A helical minibinder against glucosamine 6-phosphate N-acetyltransferase

The target is glucosamine 6-phosphate N-acetyltransferase from Saccharomycetaceae: MSLPDGFYIRRMEEGDLEQVTETLKVLTTVGTITPESFSKLIKYWNEATVWNDNEDKKIMQYNPMVIVDKRTETVAATGNIIIERKIIHELGLCGHIEDIAVNSKYQGQGLGKLLIDQLVTIGFDYGCYKIILDCDEKNVKFYEKCGFSNAGVEMQIRK

The starting design is an 82-residue minibinder: SLLDEVEGMSDEEIFDRLREMYREEFEESFRSLLERFEEEGLNPDDPEDRERIEVRIERFKKSFEKILRERVEELQEEIRAR

This is the structural model for those sequences.
Amino acid sequence: MSLPDGFYIRRMEEGDLEQVTETLKVLTTVGTITPESFSKLIKYWNEATVWNDNEDKKIMQYNPMVIVDKRTETVAATGNIIIERKIIHELGLCGHIEDIAVNSKYQGQGLGKLLIDQLVTIGFDYGCYKIILDCDEKNVKFYEKCGFSNAGVEMQIRK
Amino acid sequence: SLLDEVEGMSDEEIFDRLREMYREEFEESFRSLLERFEEEGLNPDDPEDRERIEVRIERFKKSFEKILRERVEELQEEIRAR
Repeated sequence: MSLPDGFYIRRMEEGDLEQVTETLKVLTTVGTITPESFSKLIKYWNEATVWNDNEDKKIMQYNPMVIVDKRTETVAATGNIIIERKIIHELGLCGHIEDIAVNSKYQGQGLGKLLIDQLVTIGFDYGCYKIILDCDEKNVKFYEKCGFSNAGVEMQIRK
Repeated sequence: SLLDEVEGMSDEEIFDRLREMYREEFEESFRSLLERFEEEGLNPDDPEDRERIEVRIERFKKSFEKILRERVEELQEEIRAR
């Protein structure tokens, strides 16, 4: 599905710190992130690849994407898909969607679904045999509309 | 040490010194940004794409300057702690 007129998707970059931080606040506590530490994170993400025998196809381990409003170059949504090489499924690839947020000024326009659809496309284009995520119970119906099915529950230990 | 080198300098003098010291890192990161424009298929001859490129470059440059400004403040605090 194509993005609506007035929006495009691209990889997150160093210039996005302020707007990405603002967008992620709708999701959880972000804390203080210095421009230097953010720049190091972006550089690390741009260099991290997943082993692949097909030398013509590079697989990026981290795929942090933003949806941008073309008129203002404002980050309207952000999300990541992380690619994992596993033993199961004949050394298969699994995609992990993380940290989905839509800027509060842009909610209600279907950008969340568009972002998820784009991240799923990235994962399947890399050859993932499945793509997974975890969500609050209140968001289950939203992800079902994106084509996901409930596969179990998240378990955590906190420090 | 860098502290010895910059002690007594103004904020702007330290900033210019840091910009010179980090020039190669800036140029490498900037080249990477330009490569991403090409990978995205942005056409610099198209006015909409050109404006998008210019905004992203400006934001990249501002992000780098902010890093240097924070390093200036860190160095000044360390000098005062001596």

The site is largely polar. The target presents acidic E13, E14, E18, E36 and E73 among basic R10, R11, K43 and K70, with nonpolar surface at Y8, L17 and P35. The binder lays its third helix across this face, from R52 to E70, with its second helix alongside.

Every binding verdict comes from a predicted interface, so structures and outcomes are both computed, not measured. Each variant is made from the best design so far, called the template, and compared with it.

The first variant is E48→D/R52→K, in the third helix. Binder E48 grazes target K70, while R52 lies against target Y8 and forms a salt bridge with target E73. The variant is expected to be a weaker binder and is set aside. It has no reliable modelled pose. Lysine may be a poor replacement for arginine's flat guanidinium group, though the shorter acid could also be responsible.

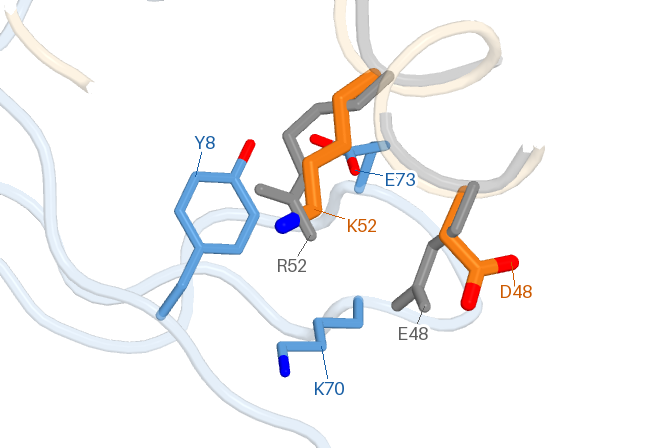
E48→D/R52→K near target Y8, K70 and E73, with old side chains gray, new ones orange and target residues blue. Each close-up shows one of several predicted models, with close polar atoms joined by dashes; the text counts only contacts that most of the models share.

In R36→Q/S63→Q, both original residues make light contact, R36 with target E13 and N46, and S63 with target E14, G15 and P35. Predicted binding is about the same, so the template stays. Binder Q63 rests on target L17 and P35, and Q36 skims target R11. Elsewhere, binder S29 hydrogen-bonds to target K43 and binder E40 meets target R10. The contacts do not explain why these additions bring no gain.

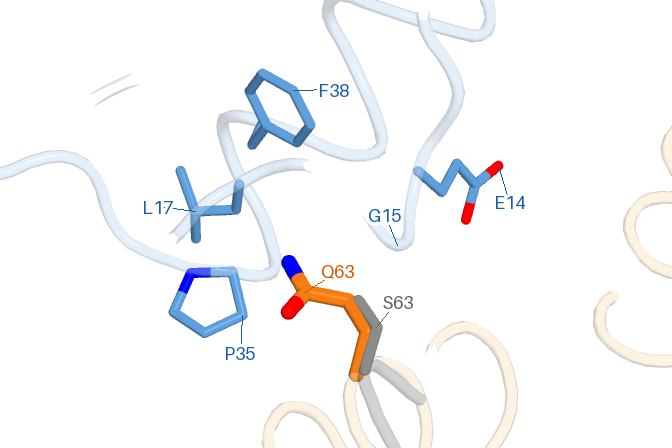
S63→Q beside target E14, G15, L17, P35 and F38.

R71→K/E73→A alters the far end of the third helix, where R71 brushes target E36 and the binder's own E73 has no lasting partner on the target. A stronger binder is expected, and this variant becomes the template. Binder K71 forms a salt bridge with target E36, while A73 stays out of contact. The new ion pair is the likelier cause, although removing an acid may also help against an acid-rich site.

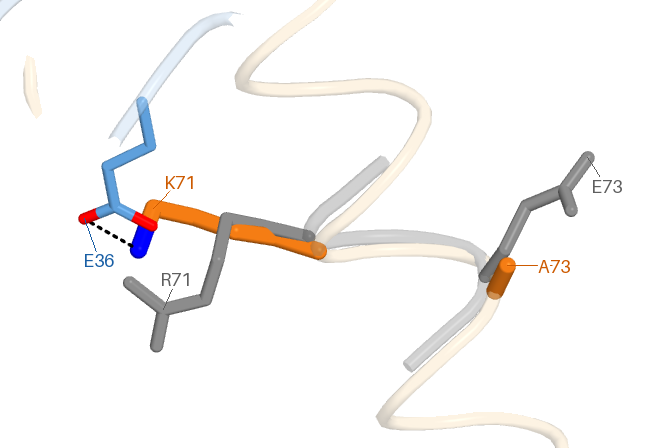
R71→K/E73→A shown with target E36.

E48→Q neutralizes a binder side chain that only just reaches target K70. Expected binding is essentially unchanged, and the substitution is not kept. Q48 makes no persistent contact with the target, and the result suggests that the charge at this edge contributes little.

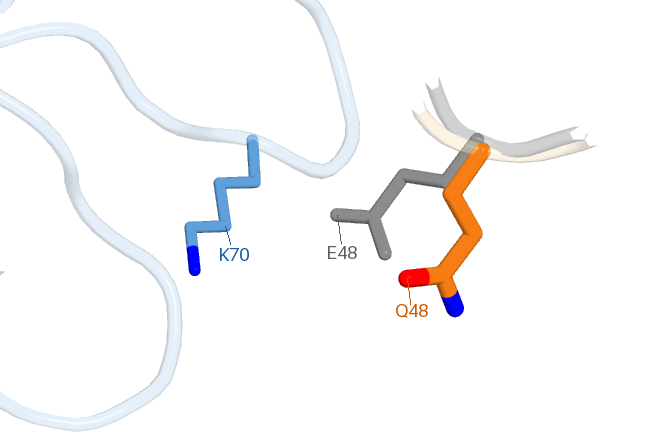
E48→Q beside target K70.

I67→T/K71→M replaces the isoleucine lying on target P35 and E36 and the lysine paired with that same E36. This variant is expected to be a much weaker binder, and the template stands. No dependable pose emerges. Threonine offers the proline ring less nonpolar surface and methionine cannot form a salt bridge, so either loss could matter.

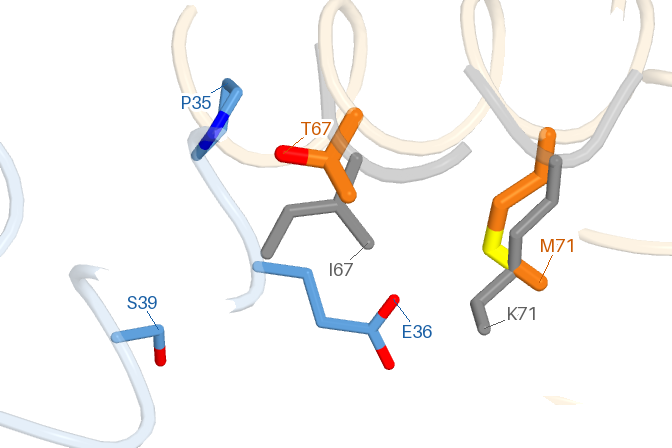
I67→T/K71→M laid onto the template's pose, with target P35, E36 and S39.

R59→F/F60→K changes the middle of the third helix. R59 rests against target G15 and E73 and hydrogen-bonds to the latter's backbone, while F60 covers target E14. Predicted binding falls sharply, and the pair is discarded. The variant cannot be placed with confidence. Phenylalanine's side chain cannot donate the hydrogen bond, and lysine may cover E14 poorly, but the effects are not separated.

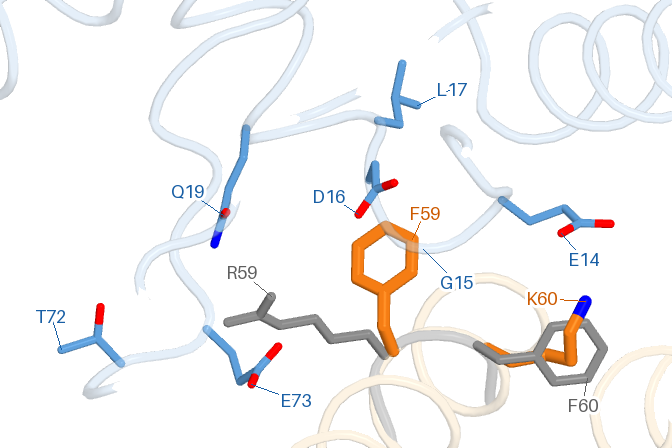
R59→F/F60→K laid onto the template's pose, with target E14, G15, T72 and E73 among the residues drawn.

E48→D/S63→Y shortens the acid near target K70 and enlarges the serine that lightly meets target E14, G15 and P35. The expected result is a far weaker binder, which is not retained. Its position on the target is uncertain. Tyrosine may be too bulky for the space, although D48 has now appeared twice in unfavorable variants and may share the blame.

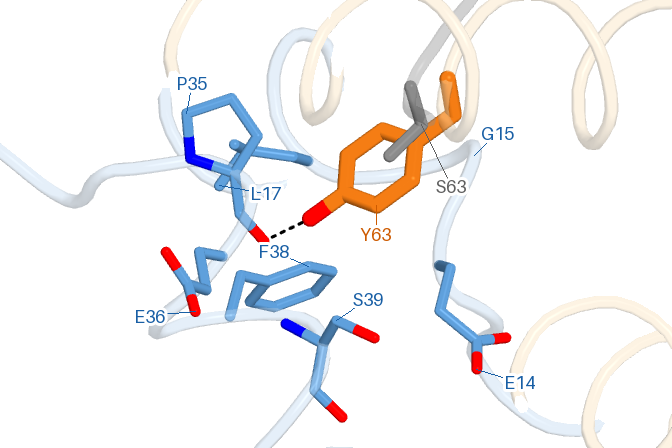
S63→Y among target E14, G15, L17, P35, E36, F38 and S39.

In E40→Y/R59→M, the second helix gives up a glutamate that grazes target R10, and the third gives up the arginine bonded to the backbone of target E73. Much weaker binding is predicted, leaving the template in place. There is no trustworthy pose to inspect. Methionine, like phenylalanine, lacks arginine's charge and hydrogen-bond donors, which suggests a shared cause, but tyrosine at 40 may do its own harm.

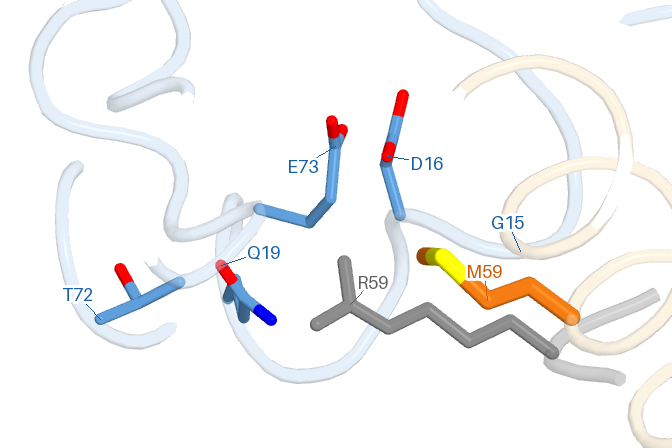
R59→M near target G15, D16, Q19, T72 and E73.

E40→I/I67→Y again replaces the glutamate near target R10, together with the isoleucine on target P35 and E36. The variant is expected to be a much weaker binder and is dropped. The modelled complex has no secure arrangement. A large ring may not fit where isoleucine sits, and a nonpolar residue at 40 forfeits any charge attraction to R10.

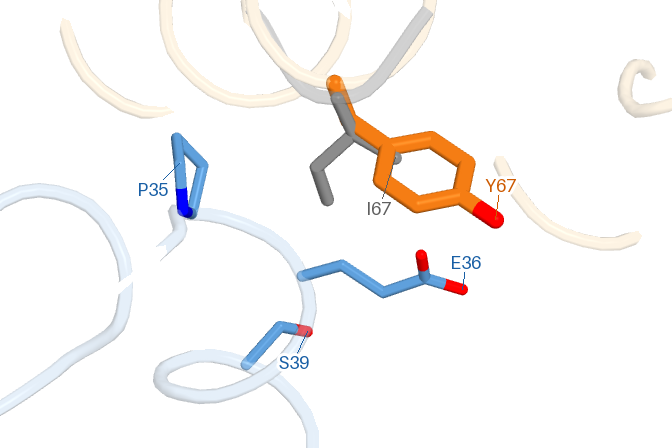
I67→Y laid onto the template's pose, with target P35, E36 and S39.

S32→R/R36→Q moves a positive charge one turn along the second helix. S32 has no regular target contact, whereas R36 in the current template forms salt bridges with target E13 and E14. This variant is expected to be a stronger binder and takes over as the template. Binder Q36 lightly touches target R11, R32 sits near that same like-charged residue, and binder E25 gains a salt bridge to target K43. The local contacts look unfavorable and do not explain the gain. A small shift of the helix, allowing the E25 pairing, is one possibility.

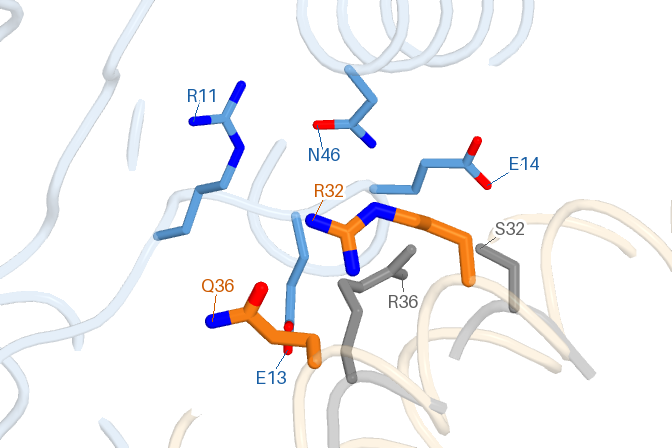
S32→R/R36→Q with target R11, E13, E14 and N46.

E70→T shortens a binder residue in glancing contact with target T34 and P35. The prediction is for a binder of similar strength, so E70 remains. T70 has no consistent contact with the target, implying that the original touch is dispensable.

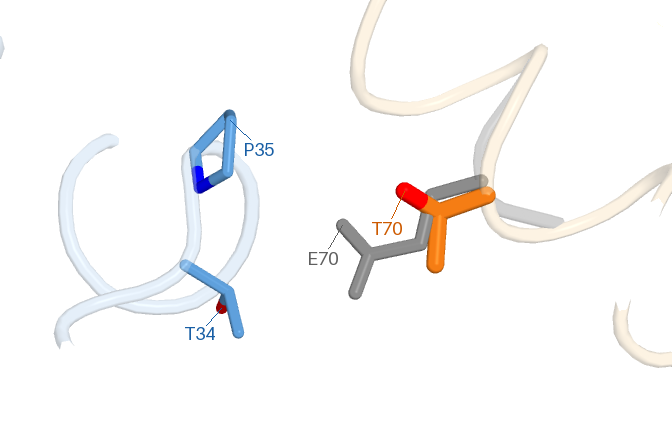
E70→T beside target T34 and P35.

I67→N puts a polar side chain of similar size in place of the isoleucine on target P35 and E36. Expected binding is far weaker, and I67 is kept. N67 still lies against both residues and adds a hydrogen bond to the backbone of target E36, while binder S29 gains one to target E14. These bonds probably fail to repay the cost of stripping water from an amide and losing nonpolar contact with the proline. This substitution isolates position 67, suggesting that it also contributed when threonine and tyrosine were tried there.

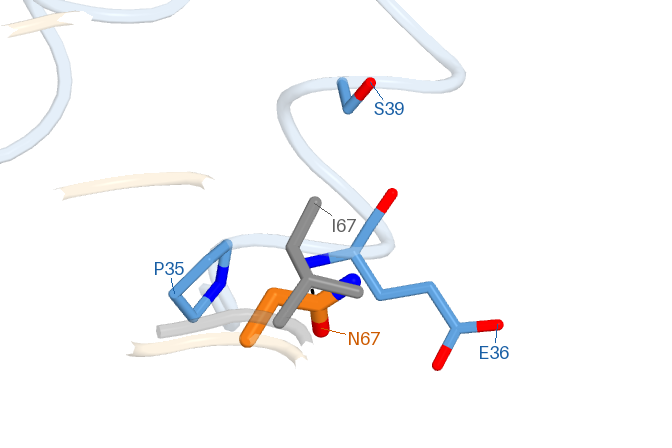
I67→N with target P35, E36 and S39.

E40→S trims a glutamate that, in this template, lies against target R10. The variant is expected to be a much weaker binder and is not carried forward. S40 no longer holds contact with the target, and the salt bridge between binder R52 and target E73 also disappears. The long acid may offset the charge of target R10 among the binder's arginines and so steady this end of the interface, a role that tyrosine and isoleucine would also fail to fill.

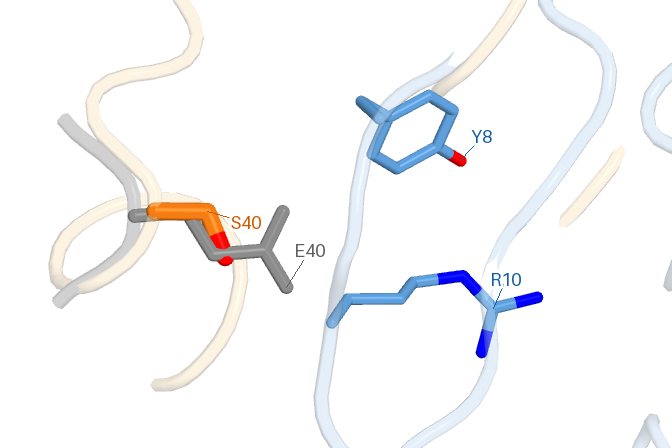
E40→S near target Y8 and R10.

R56→H/K71→H replaces two basic residues. R56 lies along target R10 and pairs with target E13, and K71 pairs with target E36. A far weaker binder is predicted, so both originals stay. The variant's pose is unresolved. Histidine is shorter and mostly uncharged at neutral pH, so it probably sustains neither salt bridge, though which matters more is unknown.

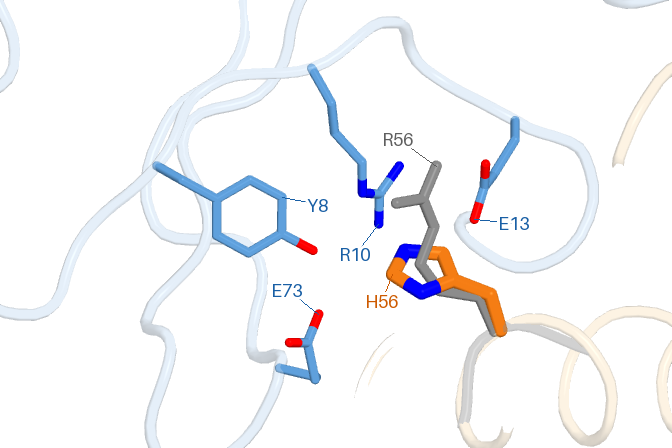
R56→H laid onto the template's pose, with target Y8, R10, E13 and E73.

F60→L exchanges the aromatic ring resting on target E14 for a smaller aliphatic group. The result is expected to be a stronger binder and is adopted as the template. L60 keeps that contact, and binder S29 gains a hydrogen bond to the same glutamate. Leucine may leave the carboxylate more room to reach the serine. The bond also appeared with I67→N, so it does not guarantee a gain by itself.

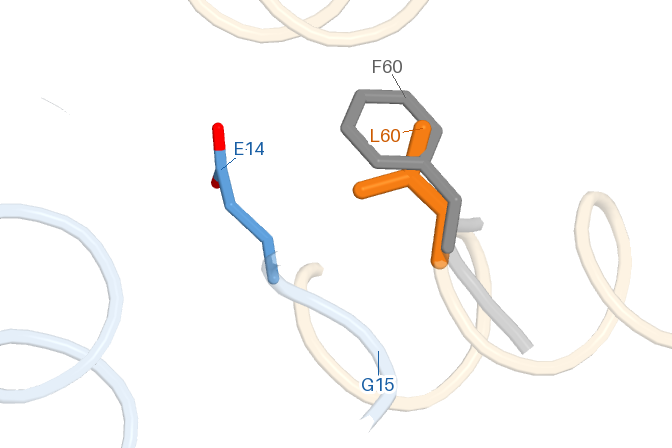
F60→L beside target E14 and G15.

K66→A removes a lysine that forms a salt bridge with target E18 and leans on target P35. Computed binding hardly moves, and the template keeps K66. A66 still meets the proline, and binder E70 settles against target T34. The salt bridge may be worth little, as is common for ion pairs exposed to water, or the new contact may compensate.

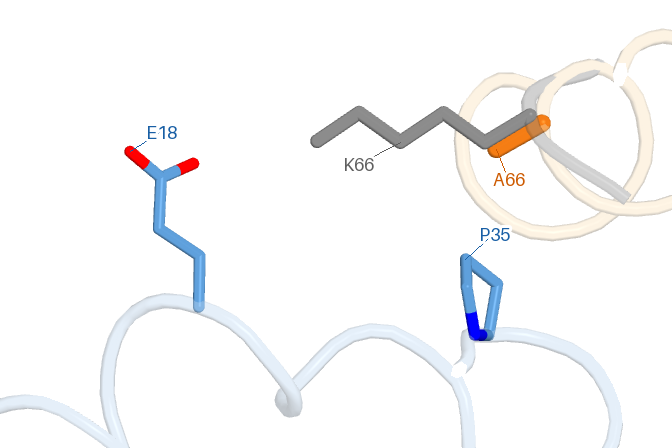
K66→A with target E18 and P35.

V55→I/S63→L adds nonpolar bulk to the third helix, where V55 rests on target E73 and S63 only skims target E14 and P35. This variant is expected to be a stronger binder and becomes the template. I55 preserves the valine's contact, while L63 fits against target E14, L17 and P35. Leucine plausibly fills a partly nonpolar space for which glutamine is too polar and tyrosine too large, although no variant tests position 63 alone and I55 may contribute.

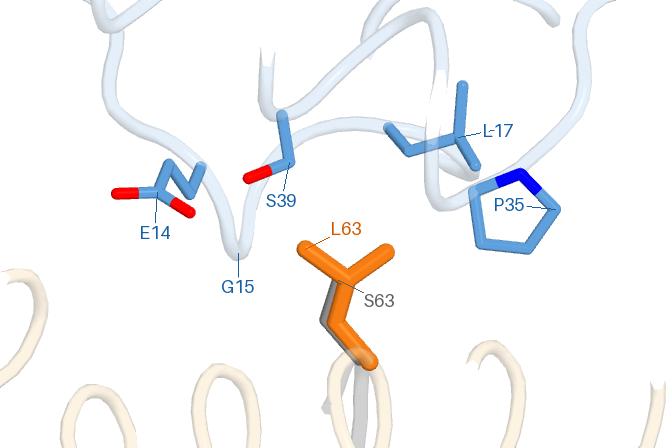
S63→L among target E14, G15, L17, P35 and S39.

The best design overall carries S32→R/R36→Q/V55→I/F60→L/S63→L/R71→K/E73→A and is expected to be a much stronger binder than the start, with a confidently predicted interface. Its sequence is: SLLDEVEGMSDEEIFDRLREMYREEFEESFRRLLEQFEEEGLNPDDPEDRERIEIRIERLKKLFEKILREKVAELQEEIRAR

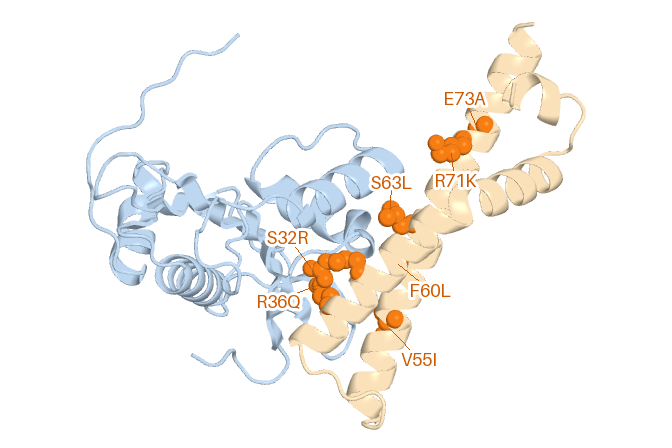
The final complex, with the target pale blue, the binder pale orange and side chains that differ from the start as orange spheres.

Against this target, the predictions favor medium-sized aliphatic side chains along the binder's third helix. The clearest cases are isoleucine at 67, against target P35 and E36, and leucine at 60, against target E14. Leucine at 63, reaching target L17 and P35, and isoleucine at 55, on target E73, are supported as a pair.

Around this strip, the predictions favor long charged residues. Binder E40, against target R10, has the most direct support. Paired substitutions also argue for keeping R52 and R59 for target E73, R56 for target E13, and K71 for target E36. On the second helix, R32 and Q36 are favored together, and in the final model Q36 hydrogen-bonds to target E13 and the backbone of target R11. The binder's charges at 48, 66 and 70 can each be removed with little predicted effect.

The predictions disfavor a polar residue at 67 and a short one at 40 and, less certainly, aromatic bulk at 63 or 67, aspartate at 48, and replacement of the arginines at 52, 56 and 59. An added hydrogen bond or salt bridge does not reliably strengthen predicted binding, and the side chain that makes it should also match the size and polarity of the surface it covers.